The nanobody in this study covered a largely helical face of a MoaD family protein from a Candidatus Bathyarchaeota archaeon. Hydrophobic side chains lay in the middle of that face, with charged residues and loops around them.

Target sequence: MIRIDVNYFSNVRALTGESGSTLELPERSSVRDLLIIVAARYGDELREYLFTDEGGLHSHVVVILNGRGVGVLEGLDTALDDGDRVAILPSIGGG

Starting nanobody: EVQLVESGGGVVQPGGSLRLSCVASRIRFRNIAMAWYRQTPGNQRDWLATIFNNGFTAYADSVKGRFTVSRDNAKNTVYLQMNSLRPEDTALYYCRDALTSYWGQGTLVTVSS

Backbone model:
Amino acid sequence: MIRIDVNYFSNVRALTGESGSTLELPERSSVRDLLIIVAARYGDELREYLFTDEGGLHSHVVVILNGRGVGVLEGLDTALDDGDRVAILPSIGGG
Amino acid sequence: EVQLVESGGGVVQPGGSLRLSCVASRIRFRNIAMAWYRQTPGNQRDWLATIFNNGFTAYADSVKGRFTVSRDNAKNTVYLQMNSLRPEDTALYYCRDALTSYWGQGTLVTVSS
């Protein structure tokens, strides 16, 4: 098992009701696996905020792994390691 | 399009057991996480359990220790074994791909004496 510290900001924090949580996942789990657990724990309203009806990540969602946006890594398939820090927040850009 | 068929619901006395089945079609079952939910009238659907493609499972606190989720990838089927049933477990039960928003018809579980 690996331990991941997750922080929630802005609209994401409002939907979770928490500033952060610690999750345990199997080794070689991905950012996608992490988001599946988060969406399940905090309710379908959060799932709808994070994911499209088809299961893709909404473009207004930013996921940061250890200070780096997953978009410059392997996206949702980016592998997690023990002690990783993940932030989930909305894009700040105006629409 | 995703098709989800839940079955195995029925009437059972408190303390009893039921096993629900969910057959999923037209999806890459081996590569997805599947989840179980339940809904009572006038309320949102509550998450119960998720089973990942590698077999890892996660449970809501309200059912942990009483419910067990499992999958049979050869049959594209997810199961929910429900033990020590209580009247408050009475609900319409649904399965779903953990990430999409498509729902089946559900299967009704009634726990009453």

Every structure and outcome here came from computer prediction, and none from an experiment. Residues are numbered sequentially along each chain, without an antibody numbering scheme. Mutated residues always belong to the binder, and the partners they touch belong to the target.

At the outset, the binder's CDR2 lay against the target's Met1, Pro26, Asp33, Ile36 and Ile37, while CDR3 reached Asp44, Arg47 and the loop around Phe51. This design was the first running best.

## Variant 1: CDR2

Glycine went in place of Phe56, which had rested on the target's Met1 and Pro26. Against the target, this made for a far better predicted binder, and it became the running best.

Gly56 only grazed Pro26, but the pose shifted. The binder's Phe52 now reached Pro26, and its Trp47 and Thr50 settled on Ile37, although a few contacts were lost elsewhere. The bulky ring may have held the nanobody away from a better fit.

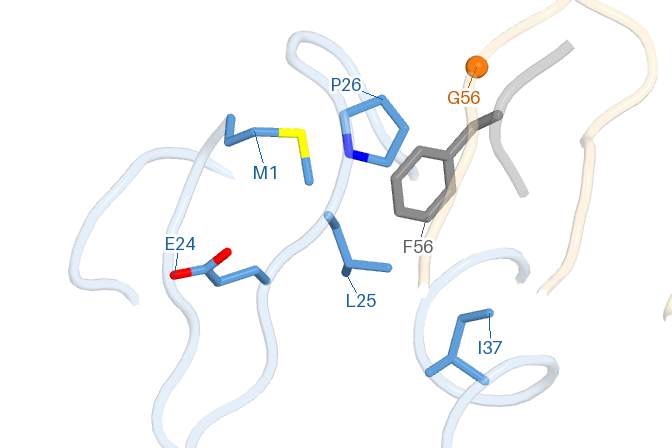
Glycine in place of Phe56 near the target's Met1, Pro26 and Ile37, with the old side chain gray, the new one orange and target residues blue. The close-ups each come from a single predicted structure, whose polar contacts are dashed; a bond that most other predictions lack is treated as absent in the text.

## Variant 2: CDR1 and CDR3

Serine replaced Phe29, glutamate replaced Ile32 and proline replaced Ser101. Only Ser101 had a steady contact, a hydrogen bond to the target's Arg47. The combination was likely a wash in the prediction, and the running best stayed.

Pro101 leaned on Arg47 and Asp53, while the two CDR1 positions remained out of contact. The binder's Thr100 gained Glu54 and its Lys64 lost a salt bridge to Glu24, so gains and losses may have cancelled.

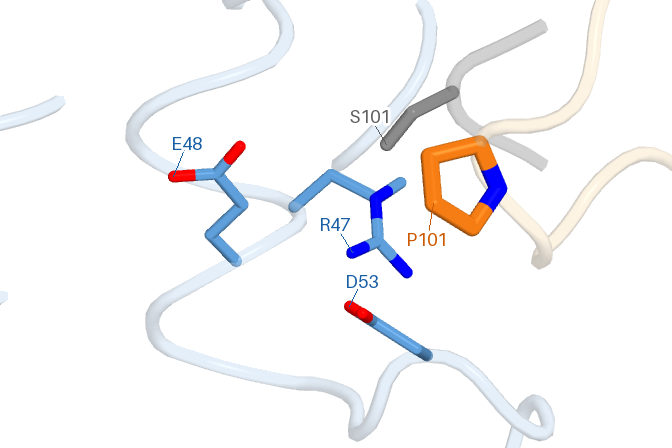
Proline in place of Ser101, beside the target's Arg47 and Asp53.

## Variant 3: all three CDRs

Tyrosine went in place of Ala33, valine in place of Thr50 and tryptophan in place of Leu99. Ala33 had brushed the target's Ile36, and Thr50 had packed on Ile37. Leu99 had lain against Ile36 and Phe51, with its backbone hydrogen-bonded to Arg47.

These mutations probably impaired modelled binding severely, and were dropped. No reliable pose emerged. Two large rings may have crowded the area around Ile36, though no single mutation could be blamed.

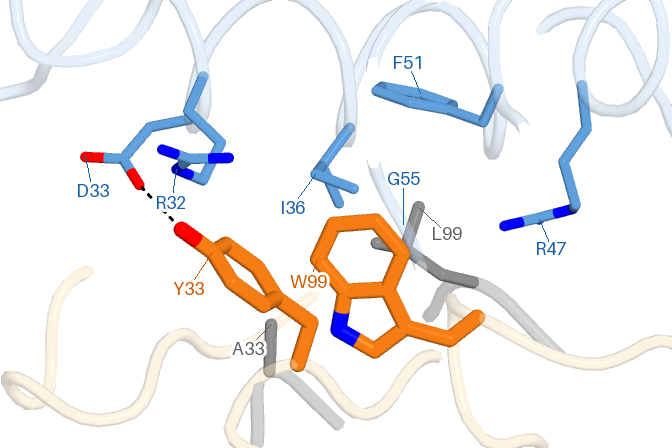
Tryptophan in place of Leu99 and tyrosine in place of Ala33, around the target's Ile36, Arg47 and Phe51.

## Variant 4: CDR2 and CDR3

Alanine replaced Gly56 at the edge of the target's Pro26, lysine replaced Leu99 on Ile36 and Phe51, and histidine replaced Ser101, the partner of Arg47. This made for a far worse predicted binder, which was set aside.

Again the complex could not be placed with confidence. A positive charge on a hydrophobic patch beside Arg47 was one plausible cause.

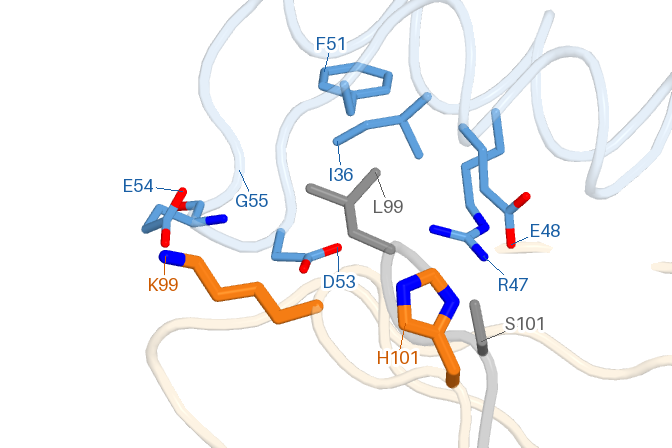
Lysine in place of Leu99 and histidine in place of Ser101, laid onto the running best's pose near the target's Ile36, Arg47 and Phe51.

## Variant 5: CDR1 and CDR3

Serine went in place of both Phe29 and Thr100, and proline in place of Ser101. Phe29 had no steady partner, Thr100 had skimmed the target's Arg47, and Ser101 had hydrogen-bonded to it. The set was likely an improvement in predicted binding, and all three were carried forward.

Ser100 and Pro101 touched Arg47 only lightly. The binder's Ile32 gained Arg32 and Ile36, while its Leu99 lost Ile36. Variant 2 had shared two of these mutations without benefit, so the difference seemed to lie in adding Ser100, keeping Ile32, or both.

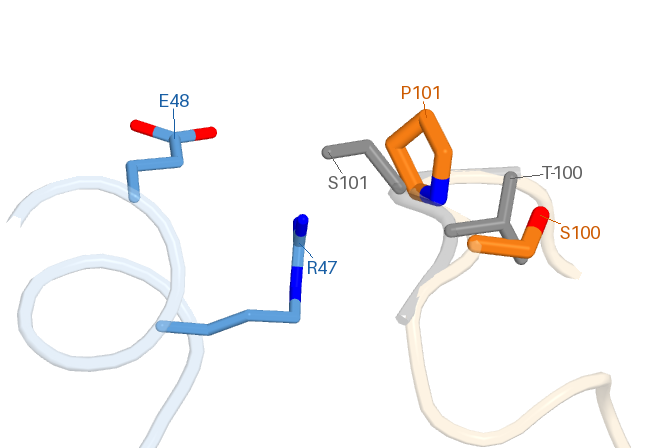
Proline in place of Ser101 and serine in place of Thr100, near the target's Arg47 and Glu48.

## Variant 6: CDR2 and CDR3

Isoleucine replaced Thr57, glutamine replaced Arg96 and glutamate replaced Ser100. Thr57 had grazed the target's Met1 and Pro26, and Ser100 had grazed Arg47. Arg96 had formed a salt bridge with Asp44, despite the like charge of Arg47 nearby.

The mutations probably impaired binding in the model, and were not kept. Gln96 hardly reached Asp44, and Glu100 found no partner. The binder's Trp103 gained a hydrogen bond to Asp44, but this apparently did not make up for the losses, chiefly the salt bridge.

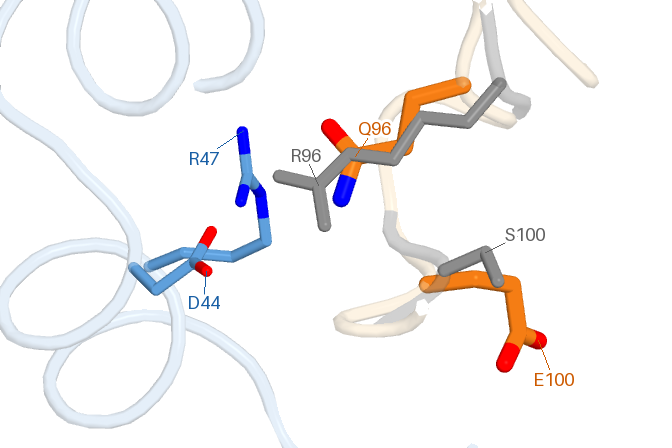
Glutamine in place of Arg96 and glutamate in place of Ser100, with the target's Asp44 and Arg47.

## Variant 7: CDR1 and CDR2

Isoleucine went in place of Arg28, glutamate in place of Ile32 and serine in place of Asn54. Only Ile32 had touched the target, at Arg32 and Ile36. Predicted binding was essentially unchanged, as was the running best.

None of the new residues made a steady contact. The binder's Arg30 found the backbone of Glu54 and its Leu99 regained Ile36, perhaps offsetting the loss of Ile32.

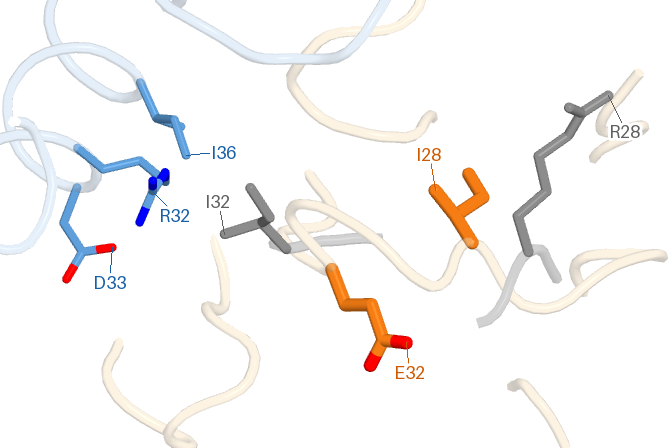
Glutamate in place of Ile32 and isoleucine in place of Arg28, with the target's Arg32, Asp33 and Ile36.

## Variant 8: CDR3

Aspartate replaced Leu99, which had packed on the target's Arg47 and Phe51 and made a backbone hydrogen bond to Arg47. This was likely a major setback for predicted binding, and leucine stayed.

Asp99 kept only a faint contact with Arg47. An opposite charge might look attractive there, but aspartate is short and costly to strip of water. The site appeared to need leucine's hydrophobic packing.

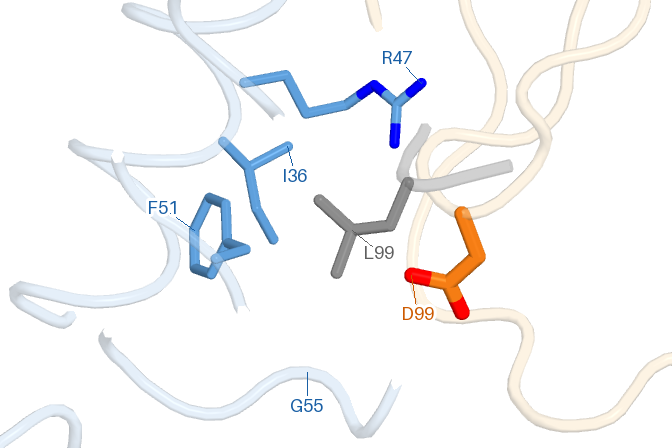
Aspartate in place of Leu99, among the target's Ile36, Arg47 and Phe51.

## Variant 9: CDR1

Isoleucine went in place of Arg28, which had no steady target contact. It probably made no difference to modelled binding, and was not adopted.

Ile28 also stayed clear of the target. The binder's Ile32 lost its hold on Arg32 and Ile36, suggesting that those contacts counted for little.

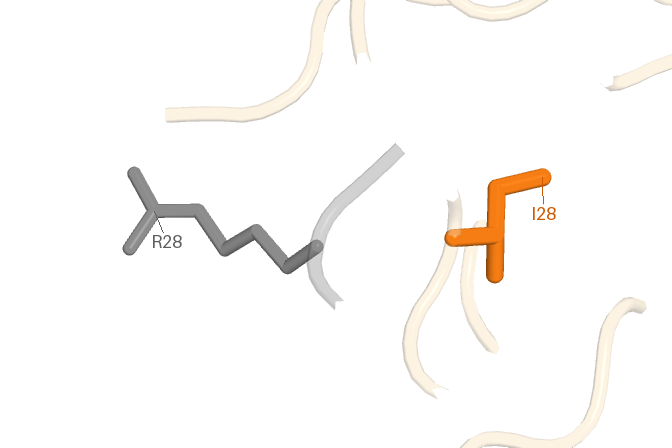
Isoleucine in place of Arg28, with no target residue close enough to be drawn.

## Variant 10: CDR1 and CDR2

Threonine replaced Asn31, glutamate replaced Ile32 and serine replaced Asn54. Neither asparagine had a steady partner, while Ile32 had lain on the target's Arg32 and Ile36. Together they made for a better predicted binder, the new running best.

Glu32 packed against the oppositely charged Arg32, though without a salt bridge, and the binder's Leu99 regained Ile36. Variant 7 had also carried Glu32 and Ser54 without a gain. Thr31 may therefore have helped shape the loop, but it made no steady contact and was never tried alone.

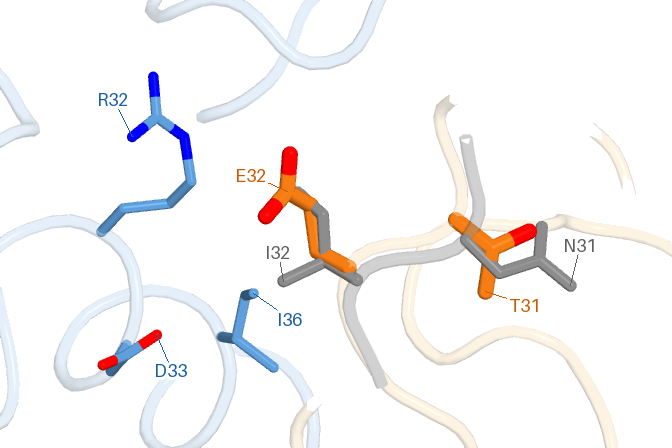
Glutamate in place of Ile32 and threonine in place of Asn31, near the target's Arg32, Asp33 and Ile36.

## Variant 11: CDR2

Asparagine went in place of Thr50, which had packed on the target's Ile37. The prediction marked this as a large setback, so threonine was retained.

Asn50 only brushed Ile36, Ile37 and Ala40. The binder's Phe52 lost Pro26, while its Tyr37 moved onto Ala40. Threonine's compact, methyl-bearing branch probably suited this hydrophobic spot better than a polar amide.

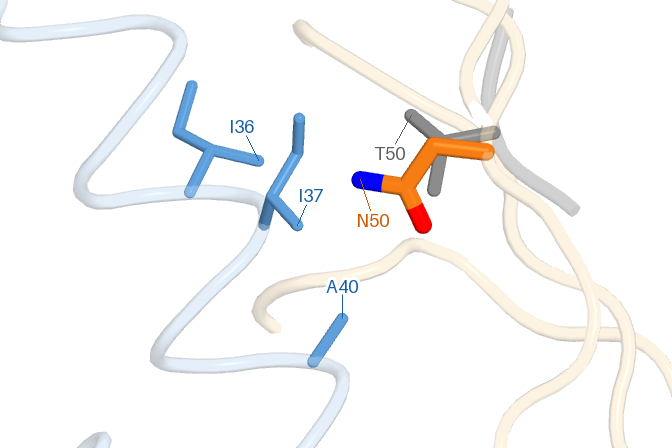
Asparagine in place of Thr50, facing the target's Ile36, Ile37 and Ala40.

## Variant 12: CDR1 and CDR2

Asparagine replaced both Arg30 and Ser54, and valine replaced Ala58. Arg30 had hydrogen-bonded to the backbone of the target's Glu54, Ser54 had no steady partner, and Ala58 had touched Ile37. These mutations probably made no difference to computed binding, and were left behind.

Val58 reached Leu25 and Pro26 as well as Ile37. However, Asn30 lacked the hydrogen bond and the binder's Phe52 lost Pro26, which looked like an even trade.

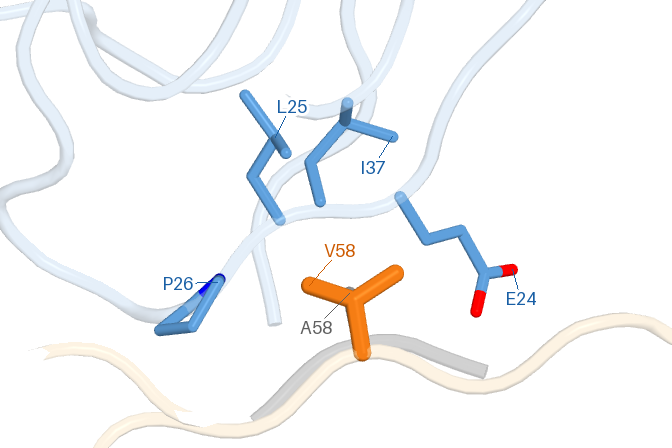
Valine in place of Ala58, beside the target's Leu25, Pro26 and Ile37.

## Variant 13: CDR2 and CDR3

Arginine went in place of both Thr50 and Ala58, which had shared the target's Ile37. Aspartate went in place of Leu99, which had packed on Ile36, Arg47 and Phe51. The result was a far worse predicted binder, and it was discarded.

The model found no dependable pose. Asp99 had already been damaging alone, and two long, charged side chains at Ile37 may have added to the harm.

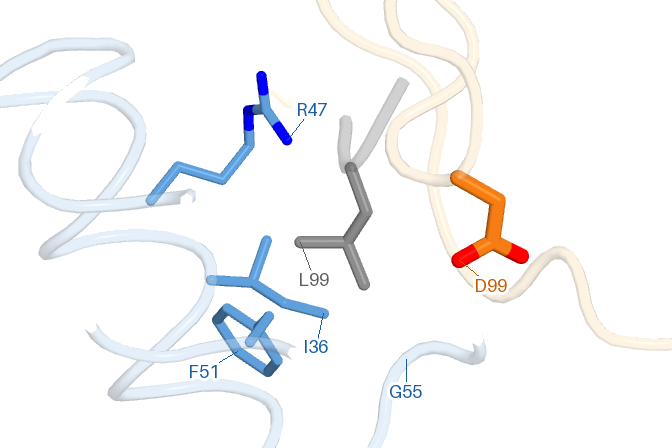
Aspartate in place of Leu99, laid onto the running best's pose near the target's Ile36, Arg47 and Phe51.

## Variant 14: CDR1 and CDR2

Glycine replaced Arg30, lysine replaced Ala33 and isoleucine replaced Phe52. Arg30 had bonded to the target's Glu54, Ala33 had skimmed Ile36, and Phe52 had spanned Pro26, Asp33, Ile36 and Ile37. This was likely a severe setback in the model, and nothing was kept.

Gly30 lost contact, Lys33 pressed on Ile36, and Ile52 held only Asp33. The binder's Trp47 and Leu99 also lost Ile37 and Ile36, respectively. Much of the central hydrophobic packing had gone, which probably explained the drop.

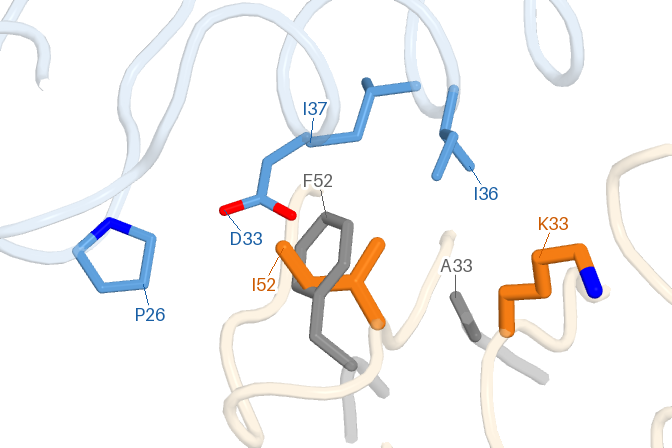
Isoleucine in place of Phe52 and lysine in place of Ala33, with the target's Pro26, Asp33, Ile36 and Ile37.

## Variant 15: CDR3

Leucine went in place of Ala98, phenylalanine in place of Leu99 and tyrosine in place of Ser100. Ala98 had grazed the target's Ile36 and Arg47, Ser100 had grazed Arg47, and Leu99 had packed on both residues and Phe51. The trio probably impaired predicted binding greatly, and the running best stood.

Leu98 took over the backbone bond to Arg47 and reached Ile36, Ala39 and Ala40. Phe99 kept only Phe51, and Tyr100 had no steady partner. The added bulk seemed to displace the loop, and farther off the binder's Phe52 lost Pro26.

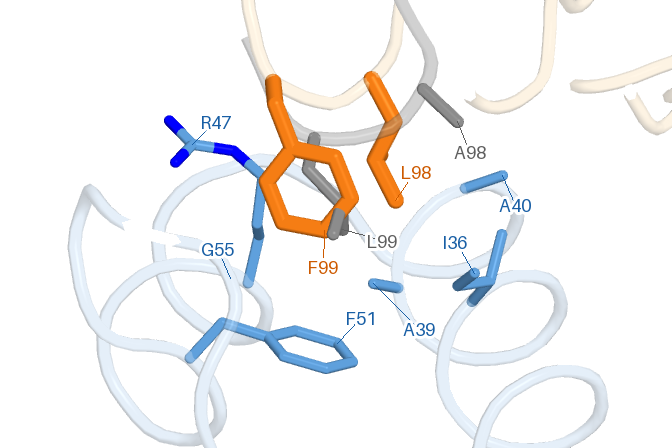
Phenylalanine in place of Leu99 and leucine in place of Ala98, near the target's Ile36, Ala40, Arg47 and Phe51.

## Variant 16: all three CDRs

Methionine replaced Arg30, the partner of the target's Glu54. Leucine replaced Phe52 on Pro26, Asp33, Ile36 and Ile37, and arginine replaced Ala98 at the edge of Ile36 and Arg47. These made for a worse predicted binder, which was not pursued.

Met30 lost contact, and Leu52 kept everything except Pro26. Arg98 packed on Ile36 and bonded to the backbone of Gly55, but the binder's Leu99 lost its packing on Ile36 and Arg47. As in variant 15, a larger residue at position 98 may have competed with its neighbor.

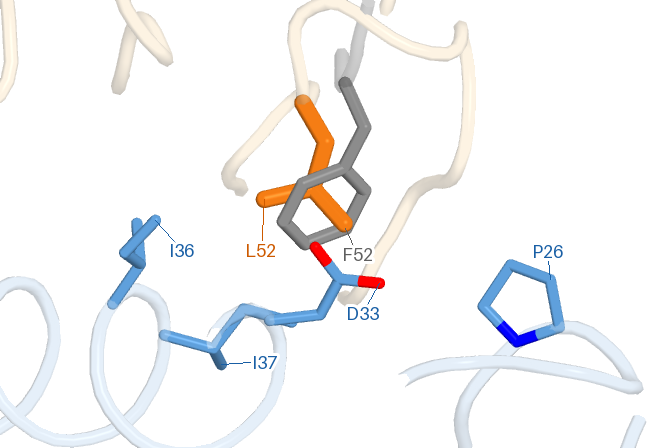
Leucine in place of Phe52, with the target's Pro26, Asp33, Ile36 and Ile37.

## Variant 17: CDR2 and CDR3

Lysine went in place of Thr57, isoleucine in place of Leu99 and arginine in place of Pro101. Thr57 had brushed the target's Met1 and Pro26, Leu99 had packed on Ile36, Arg47 and Phe51, and Pro101 had brushed Arg47. The set was likely a setback for modelled binding, and was dropped.

Lys57 stayed peripheral, and Arg101 gained a salt bridge with Asp53. Ile99 kept Phe51 and the backbone bond, but traded packing on Ile36 and Arg47 for Gly55. Leucine's shape may have mattered more than the added charge pair.

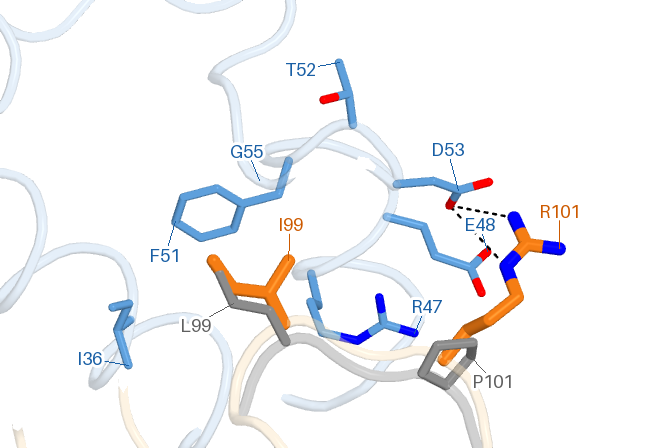
Isoleucine in place of Leu99 and arginine in place of Pro101, near the target's Ile36, Arg47, Phe51 and Asp53.

## Variant 18: CDR1 and CDR3

Glutamine replaced Ala33 beside the target's Ile36, leucine replaced Arg96 opposite Asp44, and isoleucine replaced Leu99 on Ile36, Arg47 and Phe51. These mutations probably impaired computed binding badly, and were not kept.

No trustworthy pose remained to inspect. Removing the salt bridge while disturbing two neighbors of Ile36 may have been too much at once.

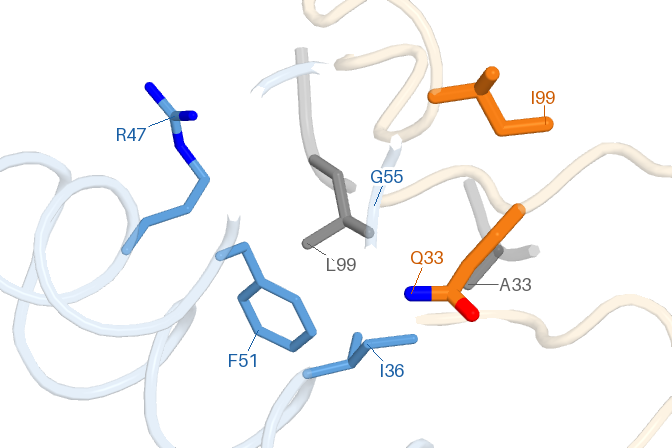
Isoleucine in place of Leu99 and glutamine in place of Ala33, laid onto the running best's pose near the target's Ile36, Arg47 and Phe51.

## What the target wants

The best design overall was variant 10, which carried Ser29, Thr31, Glu32, Ser54, Gly56, Ser100 and Pro101. It was predicted to bind far better than the starting nanobody, with a confidently modelled interface.

Final nanobody: EVQLVESGGGVVQPGGSLRLSCVASRIRSRTEAMAWYRQTPGNQRDWLATIFNSGGTAYADSVKGRFTVSRDNAKNTVYLQMNSLRPEDTALYYCRDALSPYWGQGTLVTVSS

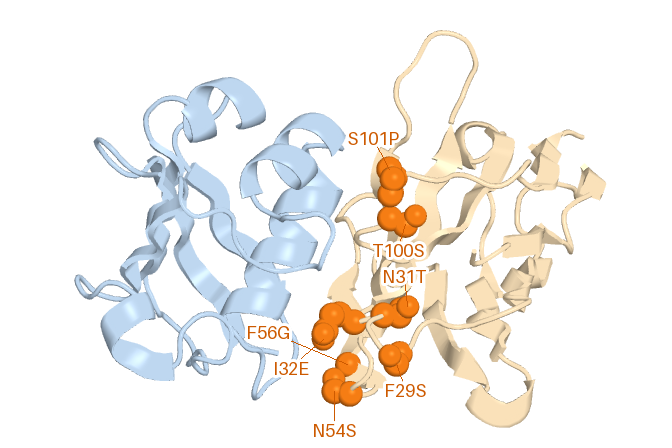
The whole final complex, with the target pale blue, the binder pale orange and the side chains that differ from the start as orange spheres.

The predictions favored close hydrophobic packing on the target's Pro26, Ile36, Ile37, Ala40 and Phe51. On the binder, that meant aromatic Trp47 and Phe52, compact Thr50, a small hydrophobic residue at position 58, and Leu99 with its backbone bond to the target's Arg47. Single mutations gave the firmest support, favoring glycine over phenylalanine at position 56, threonine over asparagine at 50, and leucine over aspartate at 99.

Around this core, the favored design paired the binder's Arg96 with the target's Asp44 and its Lys64 with Glu24. Its Arg30 bonded to the backbone of Glu54, and its Glu32 lay against Arg32, though none of these contacts was tested alone.

The predictions argued against bulk at binder position 56, an amide at 50 and charge at 99. Enlarging Ala33 or Ala98, or replacing Phe52 or Arg96, also went with weaker predicted binding, but always alongside other mutations. New contacts at the rim did not appear to repay the loss of packing at the center.